Side-chain changes in a minibinder against an actinomycete acyl dehydratase

Target, an acyl dehydratase from Actinomycetes: MPTDTHVVVCDDLDALRGLNCSELPSSDWWLIDQDVIDLFAHATGDHQWIHVDTERAAASAFGTTIAHGYLSLSLVGPLLASVLTVQNCSQVLNYGLEKVRFPAPLASGTRVRLQSRIAAVTEVPGGVSVTVHATLQAEGQNKPVCVAEAVYRYLS

Starting binder, 92 residues: NDGDVPPGIREEAVKELAVLAQPIFGRAMAKIAEIQKKYKAGSKEARALLQQVREAAGDEFAVYAKQYRDAGRLNKDQQDEVEDTFGHMFIQ

Predicted starting complex, target first:
Amino acid sequence: MPTDTHVVVCDDLDALRGLNCSELPSSDWWLIDQDVIDLFAHATGDHQWIHVDTERAAASAFGTTIAHGYLSLSLVGPLLASVLTVQNCSQVLNYGLEKVRFPAPLASGTRVRLQSRIAAVTEVPGGVSVTVHATLQAEGQNKPVCVAEAVYRYLS
Amino acid sequence: NDGDVPPGIREEAVKELAVLAQPIFGRAMAKIAEIQKKYKAGSKEARALLQQVREAAGDEFAVYAKQYRDAGRLNKDQQDEVEDTFGHMFIQ
């Protein structure tokens, strides 16, 4: 079926400035399965048993493997890009984070989606600084798996 | 400001909530052990039941955390922190 995910398209930084204090559309659901988790473990060298030992994790109180907390955080950027496109922009910098929480672990085989709001757009040399309040929601779960205040710089 | 609770008050609140957390976690672990005896580890049924137990335990603890927030002994960030810490007890 075709996706109904709405993408906000800004023609330039002035259009982006106009989105200050706006909620963005929710992203599509992305499946985070064991293959994704194993790739992240390989890339980072973090092979702690709760992430990669499916048999031990299945026997644990949690009952399955979980994603690394930073894997969940790492999804904010690409999921934001799936709902916000800024044209006539030379570069988008992942500038930093103000606050990050991991309220609940992300179980292997769970779909996640981004809910986000542009909390601030401020002037910086060469462009704008955008603060995004991001919540990574897990399907069928009442607590989010990541809550982040992410800062991106959009340069002209 | 709702942002800051005096450290002495906050430290006492966190210690009290840690004590309250113990029986809630203990009952949840007992239910988890029963599920693990009855269902195959890693099965769809086991995972769903374990999630329900963990969420119910978290909801029970959250009632206490809210009471402490309402009493001015925690701010919102500290409430979030203690609730997150409780949830993490299930992953060691």

The site consists mostly of loops and draws on three stretches of the target: A58 to T64, K99 to P105, and G140 to K143. The binder faces it with three helices. All structures and outcomes here are computed rather than measured, and real binding may differ. Each round changes binder positions in the running best, initially the starting design, and is compared with it.

1. Q: The changes are L to K at position 20 and Q to K at position 51. L20 has no lasting target contact, while Q51 hydrogen-bonds to the backbone of target G140. Does the pair compromise binding? A: No, predicted binding is about the same, and the running best stands. K20 also stays clear of the target, and K51 keeps the G140 bond, probably because lysine, like glutamine, is a long hydrogen-bond donor.

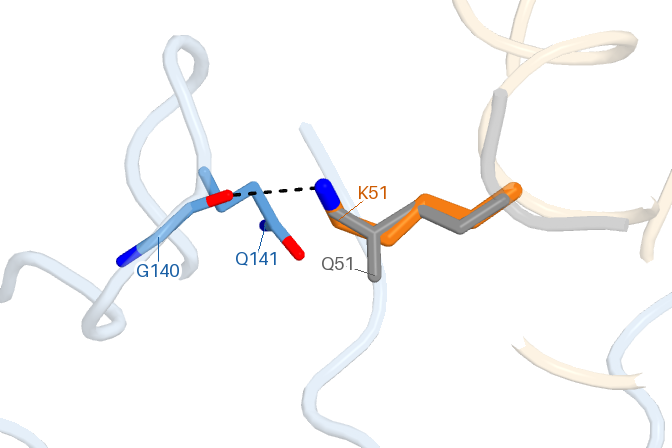
Q to K at position 51, with the old side chain in gray, the new one in orange, and target G140 and Q141 in blue. Here and below, any dashes link polar atoms that lie close in one sampled model; the discussion ignores those that don't recur across predictions.

2. Q: Take L to K at position 50 with I to A at position 91. L50 grazes target S60 to G63, and I91 rests against target I66 and P105. Does the variant gain or lose affinity? A: It loses a great deal of predicted affinity and is dropped. No reliable bound arrangement emerges. A charge beside this uncharged loop may be costly, though the round cannot separate the two changes.

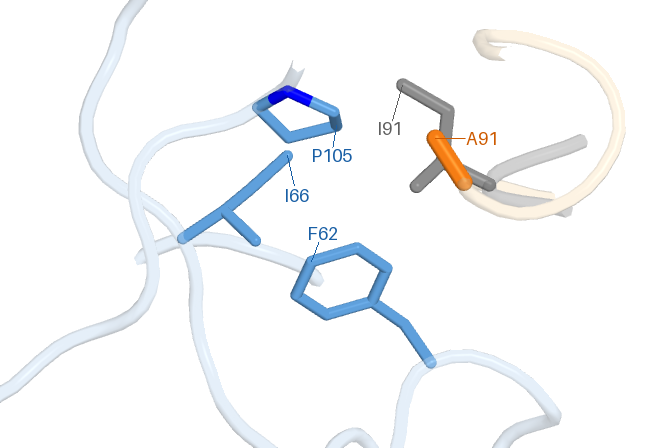
I to A at position 91, overlaid on the earlier design's pose, with target F62, I66 and P105.

3. Q: Consider T to D at position 85, where the threonine makes no persistent target contact. How would you characterise the effect? A: Favourable: predicted binding improves, and D85 enters the running best. The aspartate has no steady partner either, so contacts do not explain the gain. Longer-range attraction to the site's basic residues is one possibility.

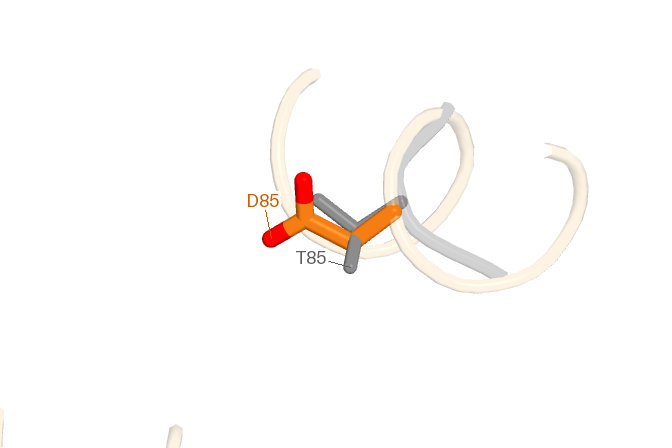
T to D at position 85, with no target residue near enough to show.

4. Q: This round pairs Q to S at position 51 with D to L at position 59. Q51 bonds to the backbone of target G140, and D59 brushes target N142. Is the pair beneficial, detrimental or neutral? A: Detrimental in the prediction, so neither is kept. Neither new residue holds a contact, although binder E55 gains a hydrogen bond to target N142 and binder D84 a salt bridge to target K143. Serine may be too short to reach G140, and leucine may suit the polar surroundings poorly.

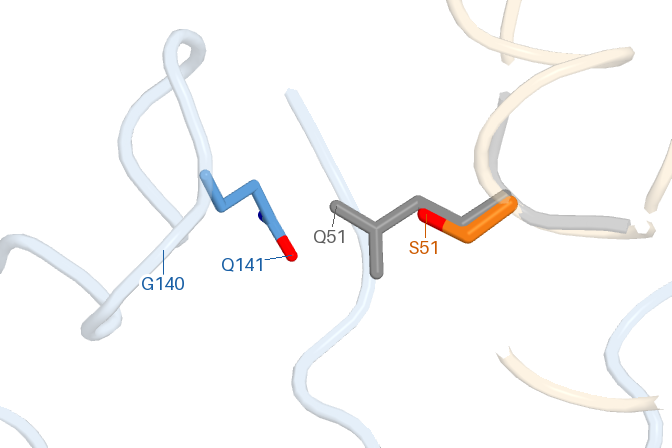
Q to S at position 51, beside target G140 and Q141.

5. Q: The change is F to R at position 90, whose ring lightly touches target A61 and F62. What happens to binding? A: It is expected to deteriorate sharply, and F90 stays. The variant cannot be placed on the target with confidence. Light as its contact is, the ring may complete a nonpolar patch or support the binder's fold, roles a charged arginine fills poorly.

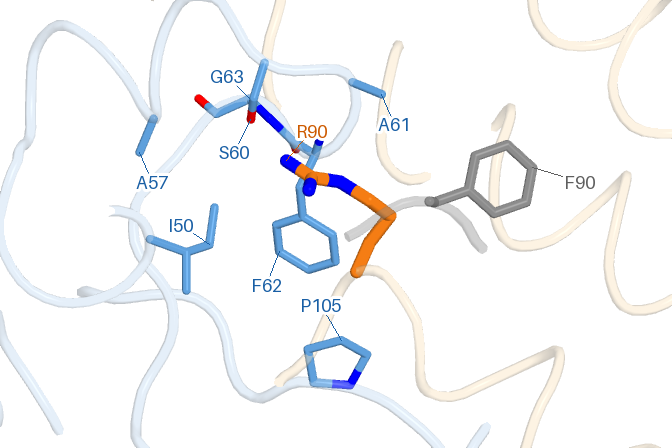
F to R at position 90, overlaid on the earlier design's pose, with target residues including A61, F62 and P105.

6. Q: Take E to K at position 83, where the glutamate forms a salt bridge with target K143. How would this alter engagement with the target? A: It greatly weakens modelled engagement and is discarded. No dependable complex is found, plausibly because reversing the charge turns attraction to K143 into repulsion.

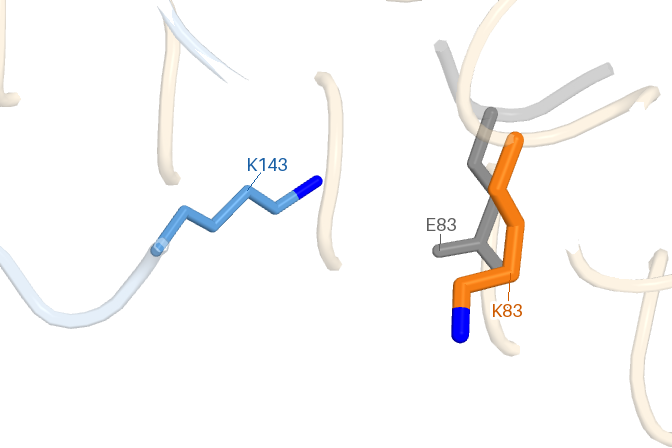
E to K at position 83, with target K143.

7. Q: The changes are G to D at position 26 and R to I at position 47. G26 has no steady target partner, while R47 lies against target G63 and T64. Does the pair compromise binding? A: It doesn't; predicted binding strengthens, and both join the running best. I47 covers the same two residues, D26 stays out of contact, and binder I91 slips off target P105. Isoleucine may offer that packing without a charge to shield from water, or replacing glycine may steady the first helix.

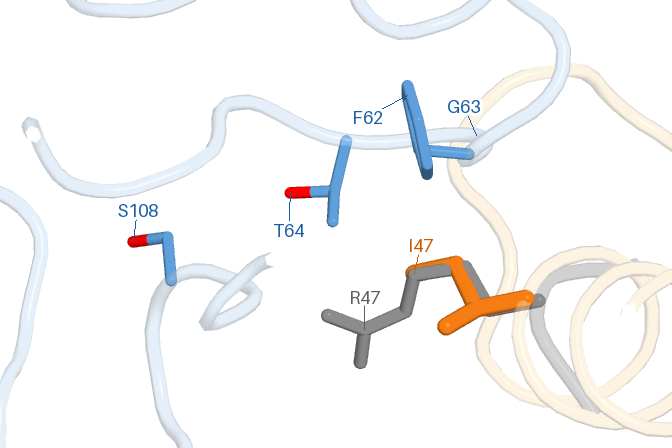
R to I at position 47, with target F62, G63, T64 and S108.

8. Q: Consider A to V at position 41 with E to W at position 83. A41, in a binder loop, nestles against target A58, and E83 pairs with target K143. Does the variant gain or lose affinity? A: Predicted affinity falls steeply, and the pair is dropped. The binder finds no convincing placement. Tryptophan cannot make the salt bridge, echoing round 6, but valine might also crowd A58.

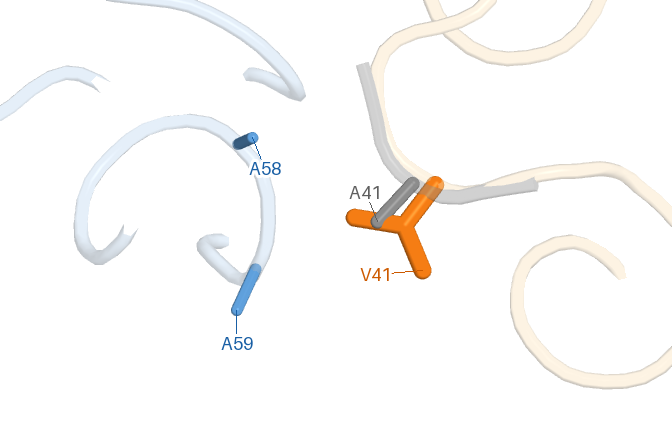
A to V at position 41, with target A58 and A59.

9. Q: This round combines L to I at position 50 and Q to K at position 51. L50 now rests on target A61, and Q51 bonds to target G140. How would you characterise the effect? A: Unfavourable: computed binding suffers, and neither is kept. K51 retains the bond, but binder I50 only skims target A61 to G63. Nearby contacts shift, with binder M29 replacing I32 against A61. Since K51 is tolerated in round 1, isoleucine's different branching is the likelier cause.

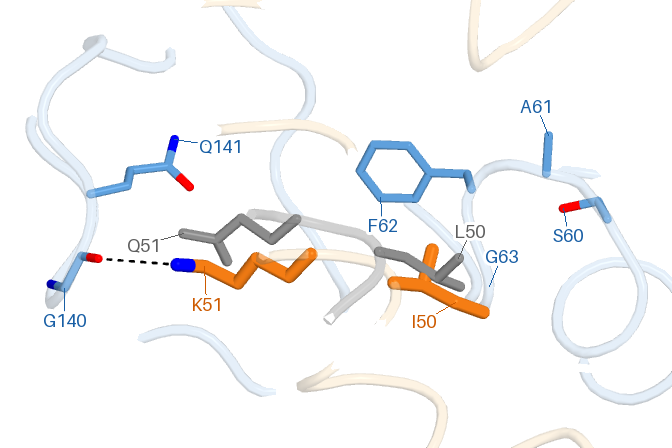
L to I at position 50 and Q to K at position 51, with target S60 to G63, G140 and Q141.

10. Q: Take R to Y at position 54 with D to P at position 77. R54 lies across target A61 and F62 and bonds to the A61 backbone, while D77 forms a salt bridge with target K99. Which label fits: beneficial, detrimental or neutral? A: Detrimental, as modelled, so the running best stands. Y54 leans on target F62 and P105 without the backbone bond, P77 scarcely reaches K99, and binder Q51 and E55 release target G140 and N142. The lost polar contacts may be responsible, and proline may also distort the third helix.

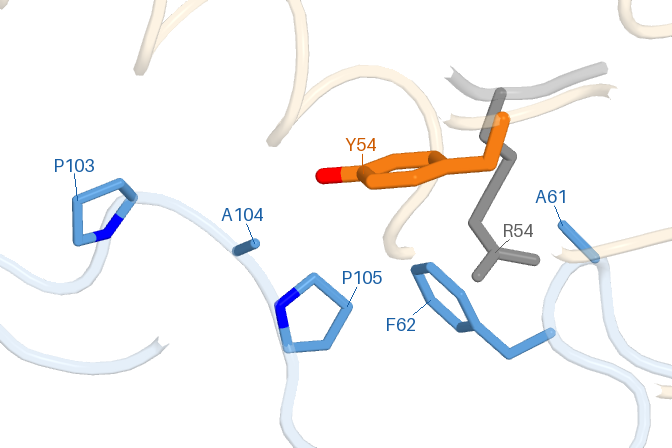
R to Y at position 54, with target A61, F62 and P103 to P105.

11. Q: The change is Q to M at position 36, where glutamine hydrogen-bonds to the backbone of target A58 and S60. What happens to binding? A: It is expected to stay roughly level, and the change is not adopted. M36 settles against target A59, so nonpolar contact seems to make up for the missing bonds.

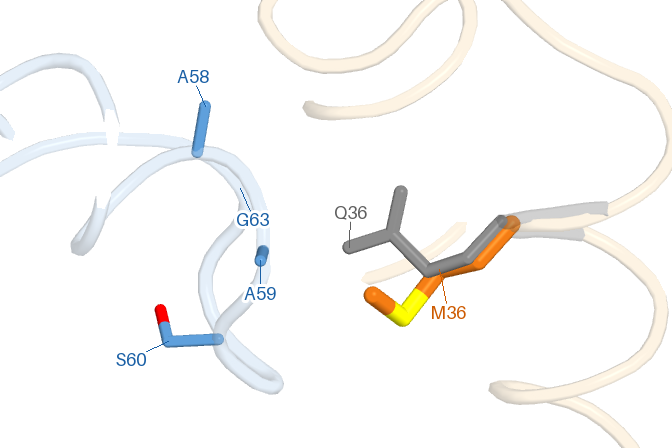
Q to M at position 36, with target A58, A59, S60 and G63.

12. Q: Consider I to M at position 32 with D to Q at position 80. I32 touches target A61, and D80 lies against target R101 in a salt bridge. How would the pair alter engagement? A: It weakens predicted engagement and is set aside. Both new residues still touch their partners, but neutral Q80 forms no salt bridge. Binder E83 also loses target K143, and binder A41 leaves target A58. Reduced charge pairing is a plausible cause, though M32 may contribute.

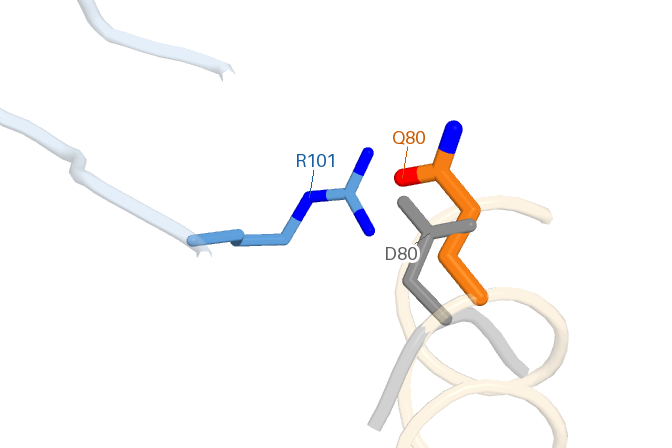
D to Q at position 80, with target R101.

13. Q: The changes are D to G at position 77 and D to E at position 80. These aspartates pair with target K99 and R101, respectively. Is binding compromised? A: No, it is predicted to remain about the same, and the running best stands. G77 hardly meets K99, but E80 bridges to both K99 and R101. The longer acid apparently covers for the missing one.

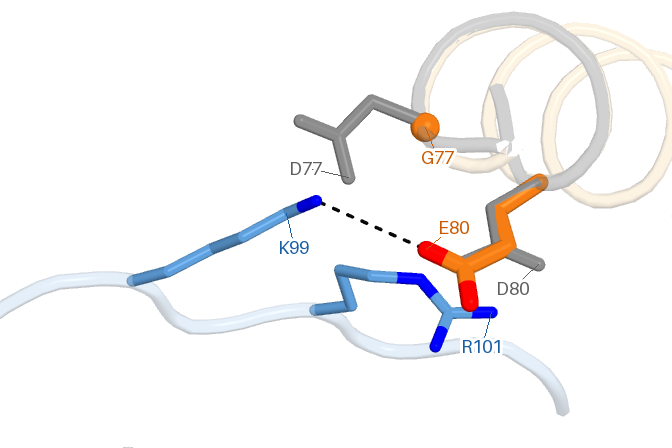
D to E at position 80 and D to G at position 77, with target K99 and R101.

14. Q: Take I to R at position 32 with E to Q at position 55. I32 sits on target A61, while E55 touches target N142 and bonds to its backbone. Does the variant gain or lose affinity? A: It loses predicted affinity and is not kept. Q55 preserves the N142 contacts, and R32 stays on A61 while adding backbone bonds to target A59, S60 and A61. However, binder Q36 loses S60, binder I47 leaves target G63, and binder R54 moves its bond from A61 to F62. Arginine may displace its neighbours, or the charge at position 55 may matter.

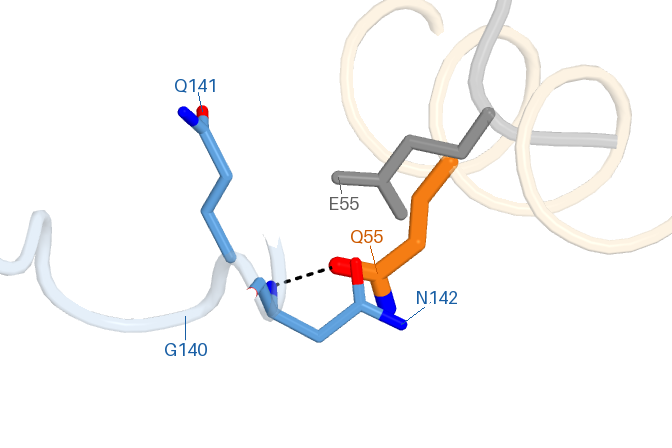
E to Q at position 55, with target G140, Q141 and N142.

15. Q: This round pairs I to Y at position 32 with D to E at position 77. I32 contacts target A61, and D77 pairs with target K99. How would you characterise the effect? A: Strongly unfavourable: modelled binding suffers badly, and both are dropped. Y32 keeps touching A61 and bonds to its backbone, while binder Q36, I47 and R54 lose or shift contacts. E77 keeps the charge but loses the salt bridge. Crowding by the ring and an unpaired K99 may both contribute.

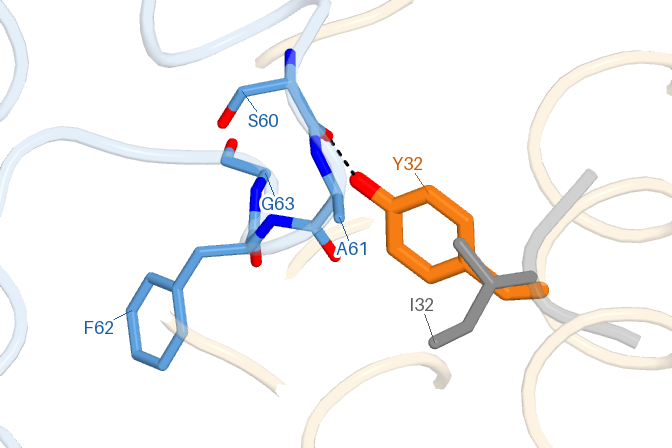
I to Y at position 32, with target S60 to G63.

16. Q: Consider Q to R at position 36 with H to W at position 88. Q36 bonds to the target backbone at A58 and S60, and H88 does so at F102. Is the pair beneficial, detrimental or neutral? A: Roughly neutral in the prediction, so neither is adopted. R36 bonds to the backbone of target A59. W88 keeps the F102 bond and spreads over target I66, F102, A104 and P105. The added contact brings no net gain, perhaps because binder I47 and E55 lose contacts elsewhere.

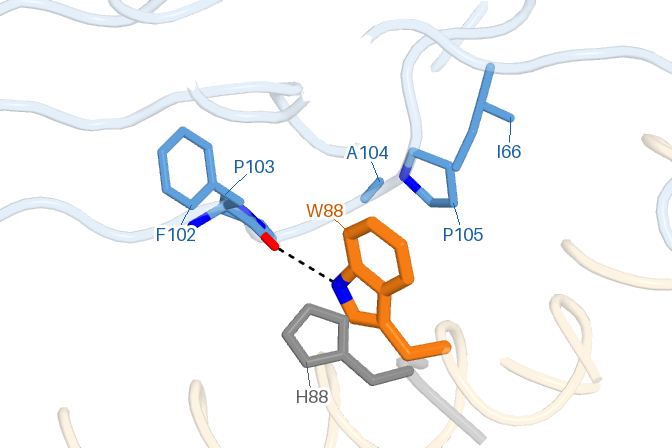
H to W at position 88, with target I66 and F102 to P105.

17. Q: The changes are Q to H at position 36 and I to A at position 91. Q36 bonds to target A58 and S60, and I91 now rests on target F62. What happens to binding? A: It is expected to improve, and both enter the running best. H36 bonds to the backbone of target A59 and S60 while lying against A59, and A91 still touches F62. Histidine may unite glutamine's bonding with methionine's packing, although either change could supply the gain. That A91 is tolerated here points to K50 as the likelier problem in round 2.

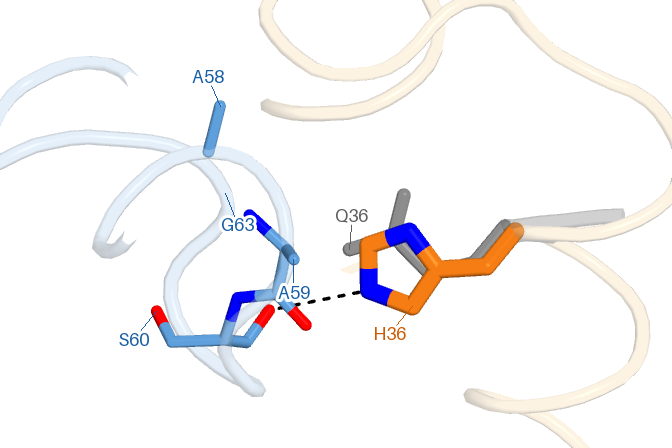
Q to H at position 36, with target A58, A59, S60 and G63.

18. Q: Take R to A at position 54, where arginine bonds to the backbone of target A61 and lies against F62. How would this alter engagement? A: It weakens computed engagement, and R54 stays. A54 holds no target contact, and binder Q51, D59 and E83 lose their links to target G140, N142 and K143, respectively. Arginine probably grips one target loop while helping to align the binder with another.

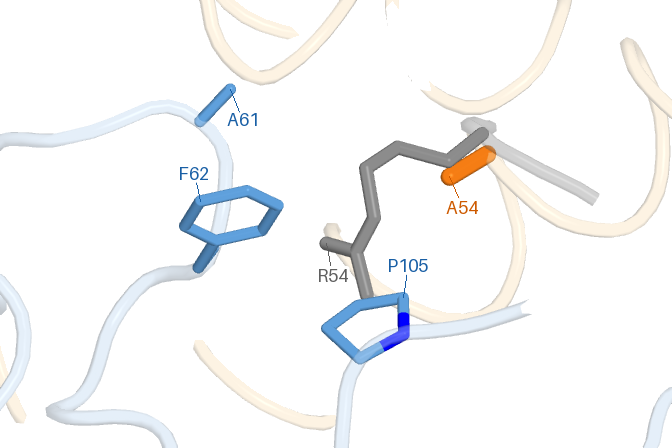
R to A at position 54, with target A61, F62 and P105.

The best design overall comes from round 17 and carries D26, H36, I47, D85 and A91. It is predicted to bind far better than the start, with a confidently modelled interface.

Its sequence: NDGDVPPGIREEAVKELAVLAQPIFDRAMAKIAEIHKKYKAGSKEAIALLQQVREAAGDEFAVYAKQYRDAGRLNKDQQDEVEDDFGHMFAQ

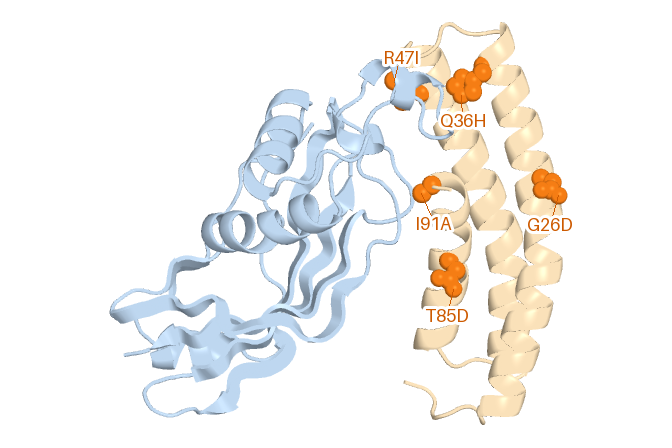
The whole final complex, with the target in pale blue, the binder in pale orange, and side chains that differ from the start as orange spheres.

Along target A58 to T64, the predictions favour closely fitting nonpolar side chains, as in binder I32, A41, I47, L50 and F90, with alanine sufficient at position 91. They also favour donors that reach the target backbone: arginine at 54, histidine at the more tolerant position 36, glutamine or lysine at 51 for target G140, and histidine or tryptophan at 88 for target F102.

Opposite target K99, R101 and K143, they favour an acidic third helix. Binder D77, D80, E83 and D84 make the salt bridges, D85 helps without steady contact, and glutamate at 80 can apparently stand in for D77. On the second helix, E55 and D59 supply polar contacts to target N142.

The predictions argue against lysine at 83, arginine at 90 and alanine at 54. Less directly, since these changes come in pairs, they also discourage replacing I32 or L50, shortening Q51, putting proline at 77, or leaving the target's basic residues short of acidic partners.